User: The target is filamentous hemagglutinin from Pseudomonas: MKRLGVPDNAAGRQMLTDHLALSAKTEGNVINTFSNQYGKFEVKESLFVGPSGKAANFQSTFQVLGDGTRKLSTVIPLH

The starting antibody Fv, numbered sequentially along each chain, is: VH: QVQLVQSGAEVKKPGSSVKVSCKASGGSISNSAVHWVRQAPGQGLEYLGYIDTTENTANYNEKFKGRVTITADKSTSTAYMELSSLRSEDTAVYYCARHSIVETTPTDYYWGQGTMVTVSS VL: DVVMTQSPLSLPVTLGQPASISCRSSQSLVDFDGDQLLYWFQQRPGQSPRRLIYKASNRDSGVPDRFSGSGSGTDFTLKISRVEAEDVGVYYCMQGLHFPATFGQGTKLEIK

Backbone model:
């Protein structure tokens, strides 16, 4: 996160939240799906360009609720 | 302000199909879950399924066992539900309902006005 | 499928008096982060359903504060602190955690 220029505070958390909400809304970036005792999940891949101008790929896991809502579960930054 | 406007009432014979439309006015159906629910006369609510308009994937209640098809056309902001092999017990008001695919606060949740489908010989 | 059981199914109430509706699920509605995916809808006569409560206890926009939701796990309650004439209709609980979404049988609220 520091390499991307994302501050370790509420503003930085909001930047990431906004990006991941956009990723949830992006068609065709699902790279995996799975199910467990909590329900159905999708893994999406997205490119985030930080304030520093540097980029990272994120793998984000969303729970797919019974009503179709995507709820963020985990995020794994990649290089 | 988003409104969901559904197609008009239909009278159908057993064995035929019906396709009900649900158009978003004053907004779009992008990035949404569009649900379909029905209510037989004097009865409670029964869930049919939904379409995720981001992934363009539909999810169906197994109770309808391949008789229901849910689609969306983002260019016209319209979702559709088609029910085939109609029976008299399919007589009901069919509703669409829409919310954002991503959790929001406050959440937007809208219902259409309902479409009466009557199946009779 | 998750079974949703409401009680009572018929609820005659005197204007200005409180009303309480119970909803019980056959499975826990608690999500991994503690959210409870239980929803309450109101259907006035001749109208489409309207969402009142989301995630067990949060009022939707424009819903009067006399409506409140509570409960946890499998046992949930909708309360109306002072029933008004406009509250007549059928109330449904719905679970949204497990697909397919499922509804309670409905509780018909009437003024006696």
């Amino acid at each position: 996160m520091k390499r991307l220029g994302v501050p370790d505070n509420a503003a930085g958390r909001q930047m990431l939240t906004d990006h991941l909400a956009l990723s949830a809304k992006t068609e065709g970036n699902v790279i995996n799906t799975f199910s467990n005792q909590y329900g159905k999940f999708e893994v999406k891949e997205s490119l985030f360009v930080g304030p520093s101008g540097k980029a990272a790929n994120f793998q984000s896991t969303f729970q797919v609720l019974g009503d179709g809502t995507r709820k963020l579960s985990t995020v794994i930054p990649l290089h | 302000q988003v409104q969901l406007v559904q197609s008009g009432a239909e009278v159908k014979k057993p064995g035929s199909s019906v396709k009900v439309s649900c158009k978003a006015s004053g907004g779009s159906i992008s990035n949404s879950a569009v649900h379909w629910v029905r209510q037989a006369p004097g009865q409670g609510l029964e869930y049919l399924g939904y379409i995720d308009t981001t992934e363009n994937t539909a999810n169906y209640n197994e109770k309808f066992k391949g008789r229901v098809t849910i689609t969306a056309d983002k260019s016209t902001s319209t979702a559709y539900m088609e029910l085939s092999s109609l029976r008299s017990e399919d007589t009901a008001v069919y509703y669409c309902a829409r919310h954002s695919i991503v959790e929001t606060t406050p959440t937007d949740y809208y219902w259409g006005q309902g479409t009466m489908v009557t199946v009779s010989s | 499928d998750v079974v949703m059981t409401q009680s009572p199914l018929s609820l005659p109430v005197t204007l200005g008096q409180p009303a309480s509706i119970s909803c019980r699920s056959s499975q826990s509605l608690v999500d991994f982060d503690g959210d409870q995916l239980l929803y309450w809808f109101q259907q006035r006569p001749g109208q489409s359903p309207r969402r009142l409560i989301y995630k067990a206890s949060n009022r939707d926009s424009g819903v009067p504060d006399r409506f409140s939701g509570s409960g946890s796990g499998t046992d949930f309650t909708l309360k109306i602190s002072r029933v008004e004439a406009e509250d007549v209709g059928v109330y449904y609980c719905m679970q949204g955690l497990h697909f397919p979404a499922t509804f309670g049988q409905g509780t018909k609220l009437e003024i006696k």

Model: All structures and binding effects discussed here are predicted by computation, not measured.

User: What does VL F32H/D35L do as a first step?

Model: Predicted affinity is about the same, so the start remains the running best. VL Phe32 lies against target Tyr38, Gln63, Lys71 and Ser73, while histidine keeps Tyr38 and hydrogen-bonds to Gln63. VL Leu35 gives up a salt bridge to target Lys71. A new hydrogen bond from VL Tyr39 to target Asp67 may offset the losses.

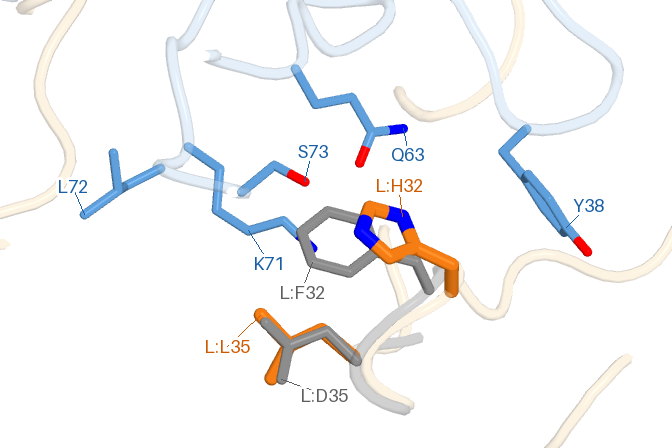
VL F32H/D35L near target Tyr38, Gln63 and Lys71, with old side chains gray, new ones orange and target residues blue. In every panel, a dashed line is a polar contact in that particular model; only those that persist from model to model count as bonds in the text.

User: And VL F32L on its own?

Model: The modelled interface holds level, and the mutation is not kept. Leucine retains target Tyr38, trades Lys71 and Ser73 for Phe41, and hydrogen-bonds to Gln63 through its backbone. An aromatic ring seems optional here.

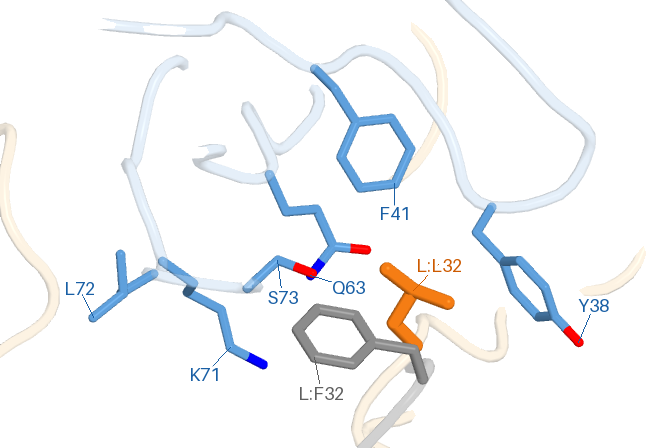
VL F32L beside target Tyr38, Phe41 and Gln63.

User: What about VH T104L with VL G96P?

Model: Predicted affinity is far higher, and this becomes the running best. VH Thr104 has no stable contact, whereas leucine reaches a hydrophobic patch formed by target Leu20 and Ala21 on a helix and Leu72 on a strand. Neighboring VH Glu103 gains a backbone hydrogen bond with target Arg70.

VL Pro96 preserves glycine's backbone hydrogen bonds to target Gly66 and Asp67 and adds packing against Asp67. Burying nonpolar surface and stiffening CDR-L3 could both help, but this step cannot separate them.

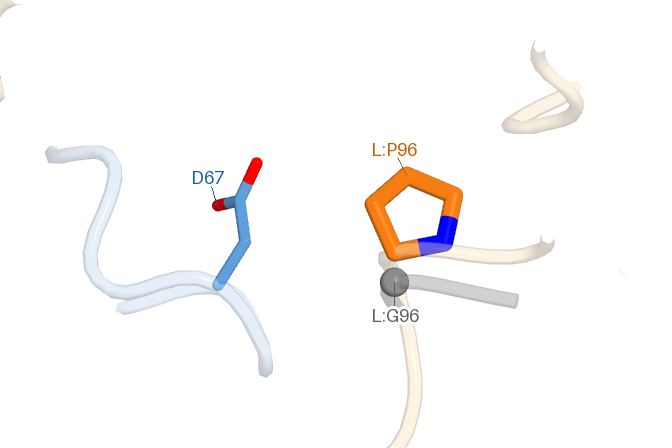
VL G96P next to target Asp67.

User: How does VH N31Q with VL D31K fare?

Model: It is far inferior by the score and is dropped. In the running best, VH Asn31 rests on target Lys25, while VL Asp31 hydrogen-bonds to target Gln63 and forms a salt bridge with Lys71. The variant cannot be placed reliably, so its contacts are unknown, though repulsion between the new lysine and target Lys71 is plausible.

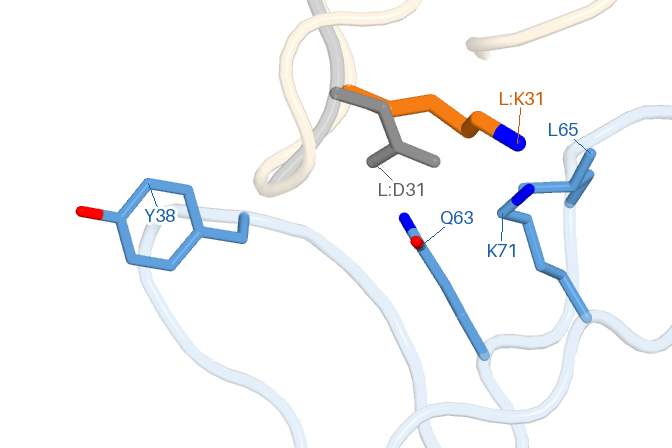
VL D31K with target Tyr38, Gln63, Leu65 and Lys71.

User: What comes of VL Y39H/H98Y?

Model: Predicted affinity hardly moves, and neither mutation is kept. VL Tyr39 only grazes target Asp67, and histidine makes no lasting contact. VL residue 98 just brushes target Gly66 in either form, so little is gained or lost.

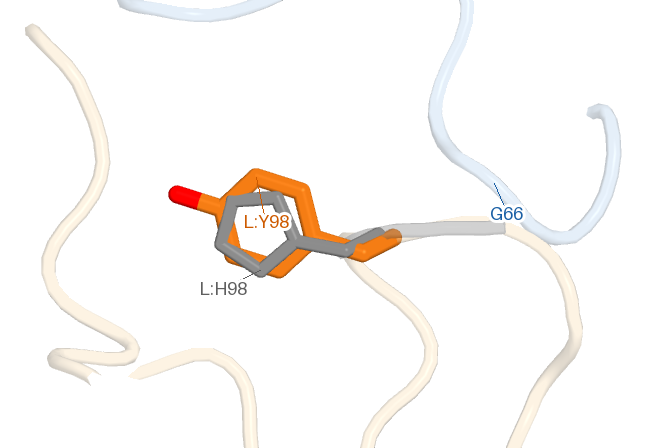
VL H98Y beside target Gly66.

User: And VL F32G/F99W?

Model: The modelled interface deteriorates sharply, so the running best stands. Glycine removes the VL Phe32 ring, which now spans target Tyr38, Phe41, Gln63, Lys71 and Ser73. Tryptophan adds bulk where VL Phe99 meets target Gly66. No dependable binding geometry emerges, and lost packing, crowding or both could be responsible.

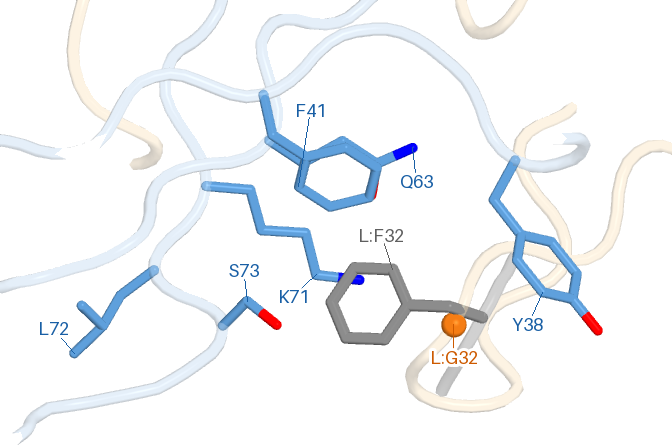
VL F32G among target Tyr38, Phe41, Gln63 and Lys71.

User: What happens with VH E55D and VL D35E?

Model: The pair is roughly even by the score and is set aside. VH Glu55 only skims the target, while aspartate settles against target Glu27 as VH Thr54 loses that contact. VL Glu35 preserves the salt bridge to target Lys71, which apparently accepts either length of acid.

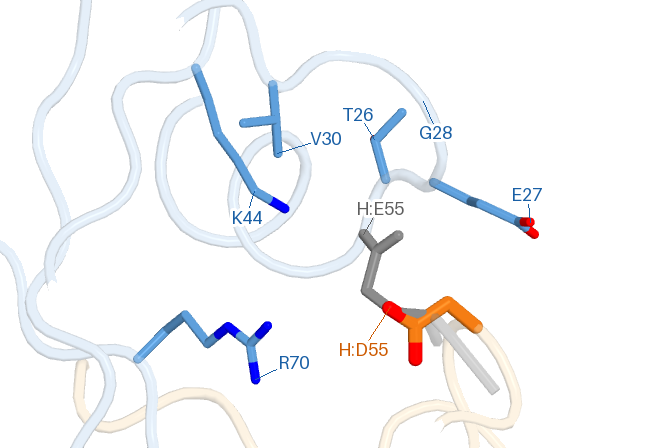
VH E55D near target Thr26, Glu27, Gly28 and Lys44.

User: How about VH I101V with VL P96G?

Model: Predicted affinity is far lower, and both are discarded. VH Val101 keeps isoleucine's backbone hydrogen bond to target Arg70. VL Gly96 still bonds to target Gly66 but loses proline's hydrogen bond and packing with Asp67. That suggests proline helps hold the loop in place, although the valine may share the blame.

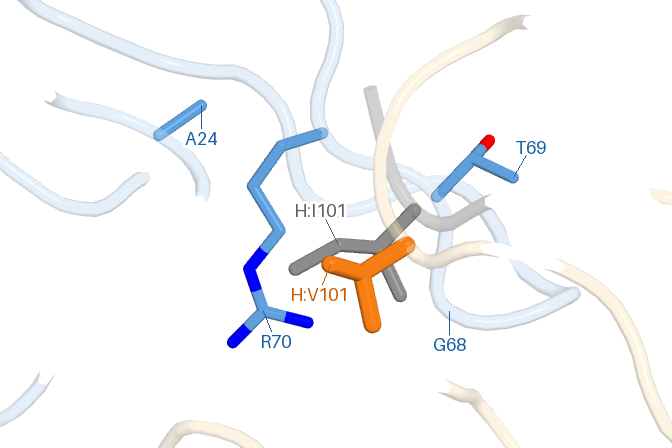
VH I101V with target Ala24, Gly68, Thr69 and Arg70.

User: What does VH D52N with VL P96F give?

Model: By the score it is far inferior, leaving the running best unchanged. Asparagine removes the charge that pairs VH Asp52 with target Arg70, and phenylalanine puts a large ring where VL Pro96 fits against target Asp67. Crowding is a reasonable guess, but the modelled complex is too uncertain to show new contacts.

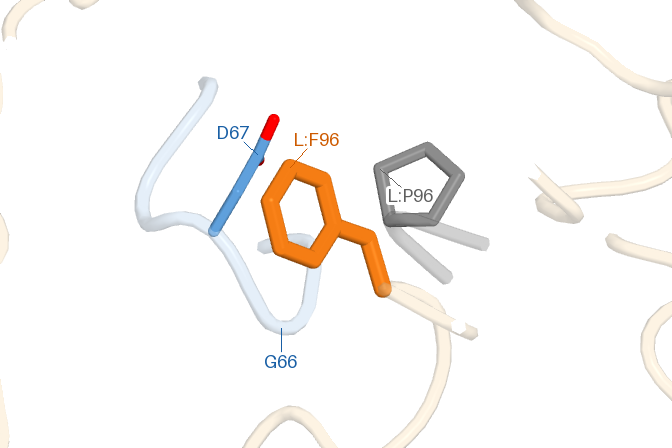
VL P96F beside target Gly66 and Asp67.

User: And VH Y50M with VL D35E?

Model: The modelled interface neither improves nor deteriorates appreciably, so neither is adopted. VH Met50 covers target Asp67 and Gly68 as tyrosine does, and VL Glu35 again pairs with target Lys71. Packing at VH position 50 seems not to depend on the ring or its hydroxyl.

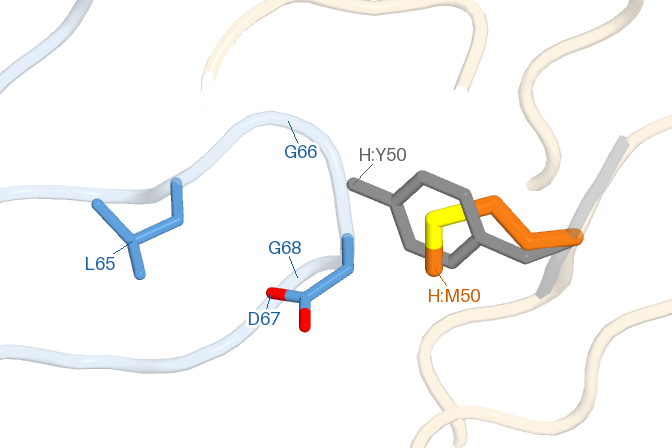
VH Y50M by target Leu65, Gly66, Asp67 and Gly68.

User: What is the effect of VH D52Y?

Model: Predicted affinity is essentially unchanged, and aspartate stays. Tyrosine replaces the salt bridge to target Arg70 with packing on the same residue, while VH Glu55 picks up target Glu27 and the Gly28 backbone. The bridge appears replaceable, which hints that VL P96F is the larger problem in the earlier pair.

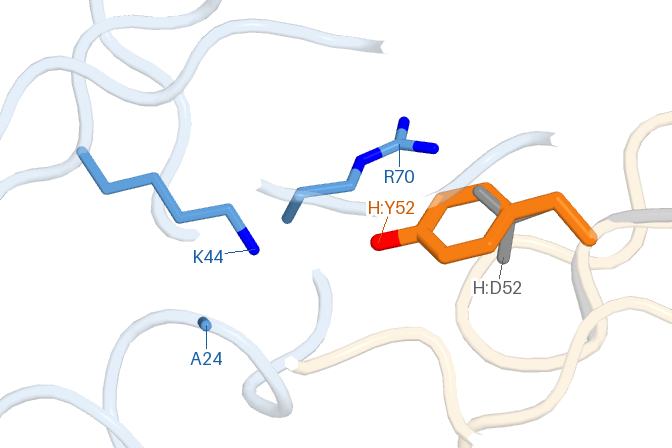
VH D52Y near target Ala24, Lys44 and Arg70.

User: How does VL P96T compare?

Model: The modelled interface deteriorates, so proline is retained. Threonine still touches target Asp67 and bonds to Gly66, but the backbone hydrogen bond with Asp67 disappears. This single mutation shows that the predictions prefer proline, probably because its constrained backbone suits the target loop.

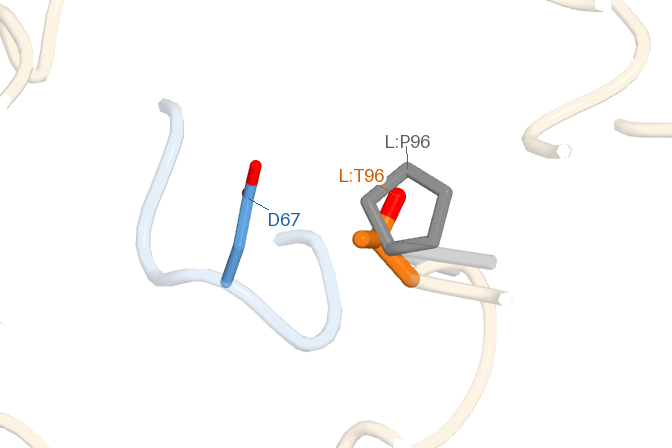
VL P96T next to target Asp67.

User: What about VL V30L/F32P?

Model: Predicted affinity is lower, and the pair is rejected. VL Leu30 loses valine's faint touch on target Tyr38. VL Pro32 keeps only Tyr38 from phenylalanine's broad footprint on the target, and VL Asp31 loses its hydrogen bond to target Gln63. Reduced packing or an altered loop shape may explain it, though neither mutation is isolated.

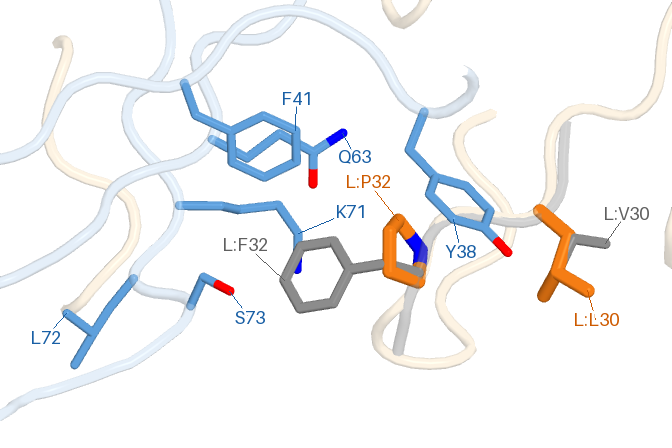
VL V30L/F32P with target Tyr38, Phe41, Gln63 and Lys71.

User: And VL L37Y/A101V?

Model: The modelled interface improves, and both mutations join the running best. VL Tyr37 keeps leucine's contact with target Leu65 and also reaches Lys71, packing against it and forming a hydrogen bond. VL Val101 meets target Asp67, where alanine has no persistent contact, and VH His99 gains a hydrogen bond to that aspartate. Either larger side chain may be filling unused space.

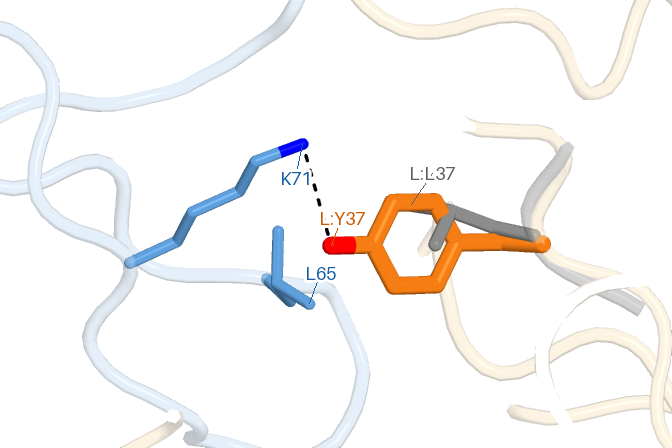
VL L37Y beside target Leu65 and Lys71.

User: What does VL F32N do?

Model: It is inferior by the score, so phenylalanine stays. Asparagine holds on to target Tyr38 but loses Phe41, Gln63, Lys71 and Ser73. Since leucine and histidine are tolerated in earlier steps, this position seems to need enough bulk to engage the target beyond Tyr38.

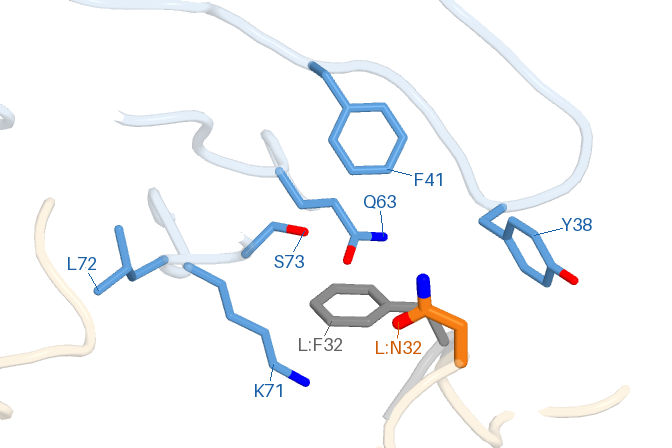
VL F32N among target Tyr38, Phe41, Gln63, Lys71 and Ser73.

User: What about VH N31Q alone?

Model: Predicted affinity stays about level, and the mutation is not kept. Glutamine rests on target Lys25 as asparagine does, and VH Ile101 also gains contact with that lysine. This points to VL D31K as the likely cause of the earlier large drop, although the running best has since changed.

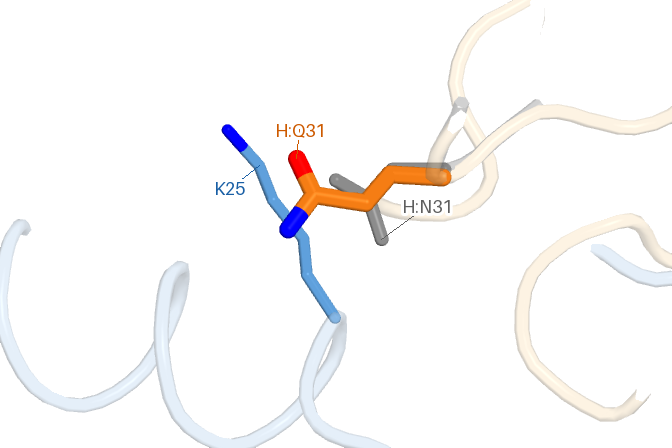
VH N31Q next to target Lys25.

User: And VH N31G?

Model: This variant is superior by the score and becomes the running best. Glycine nearly gives up asparagine's contact with target Lys25, but VH Thr54 now hydrogen-bonds to that lysine's backbone and VH Ile101 packs against it. VL Phe32 loses target Phe41. Removing the side chain may let neighbors settle against the helix. Glutamine also brings in VH Ile101 without benefit, so the hydrogen bond is the likelier explanation.

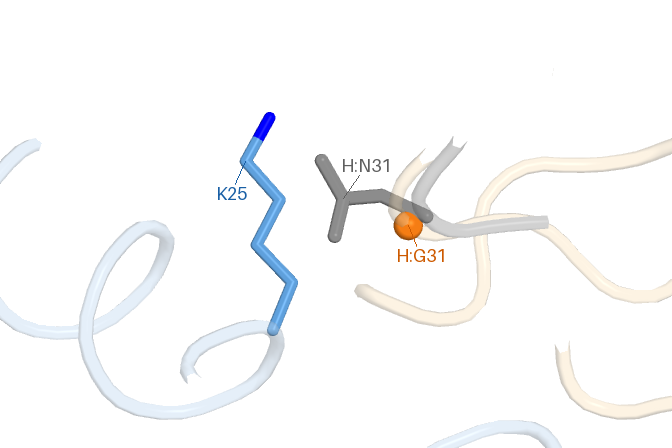
VH N31G next to target Lys25.

User: Which design is best overall?

Model: It carries VH N31G/T104L and VL L37Y/G96P/A101V. Its predicted affinity is far higher than the start's, and its interface is modelled with confidence.

Its sequence is: VH: QVQLVQSGAEVKKPGSSVKVSCKASGGSISGSAVHWVRQAPGQGLEYLGYIDTTENTANYNEKFKGRVTITADKSTSTAYMELSSLRSEDTAVYYCARHSIVELTPTDYYWGQGTMVTVSS VL: DVVMTQSPLSLPVTLGQPASISCRSSQSLVDFDGDQYLYWFQQRPGQSPRRLIYKASNRDSGVPDRFSGSGSGTDFTLKISRVEAEDVGVYYCMQPLHFPVTFGQGTKLEIK

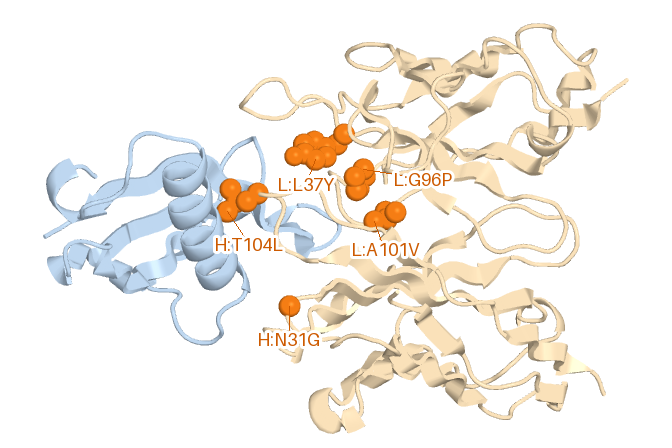
The whole final complex, with the target pale blue, the binder pale orange and side chains that differ from the start as orange spheres.

User: What does this target want from a binder?

Model: The predictions favor a hydrophobic side chain such as VH Leu104 on target Leu20, Ala21 and Leu72, beside backbone bonds from VH Ile101 and Glu103 to target Arg70. At the target's Gly66–Asp67 loop they favor rigid VL Pro96, with VL Val101 and VH His35 and His99 also touching Asp67. Target Lys71 is met by acids at VL positions 31, 33 and 35 and by VL Tyr37. Support for VH Leu104, VL Tyr37 and VL Val101 comes only from paired mutations.

They also favor a sizable side chain at VL position 32 against target Tyr38 and Gln63, and glycine at VH position 31 near target Lys25. VH positions 50, 52 and 55 and VL position 35 allow some variation. The predictions argue against replacing VL Pro96, putting a small residue at VL position 32 and, probably, placing a positive charge at VL position 31.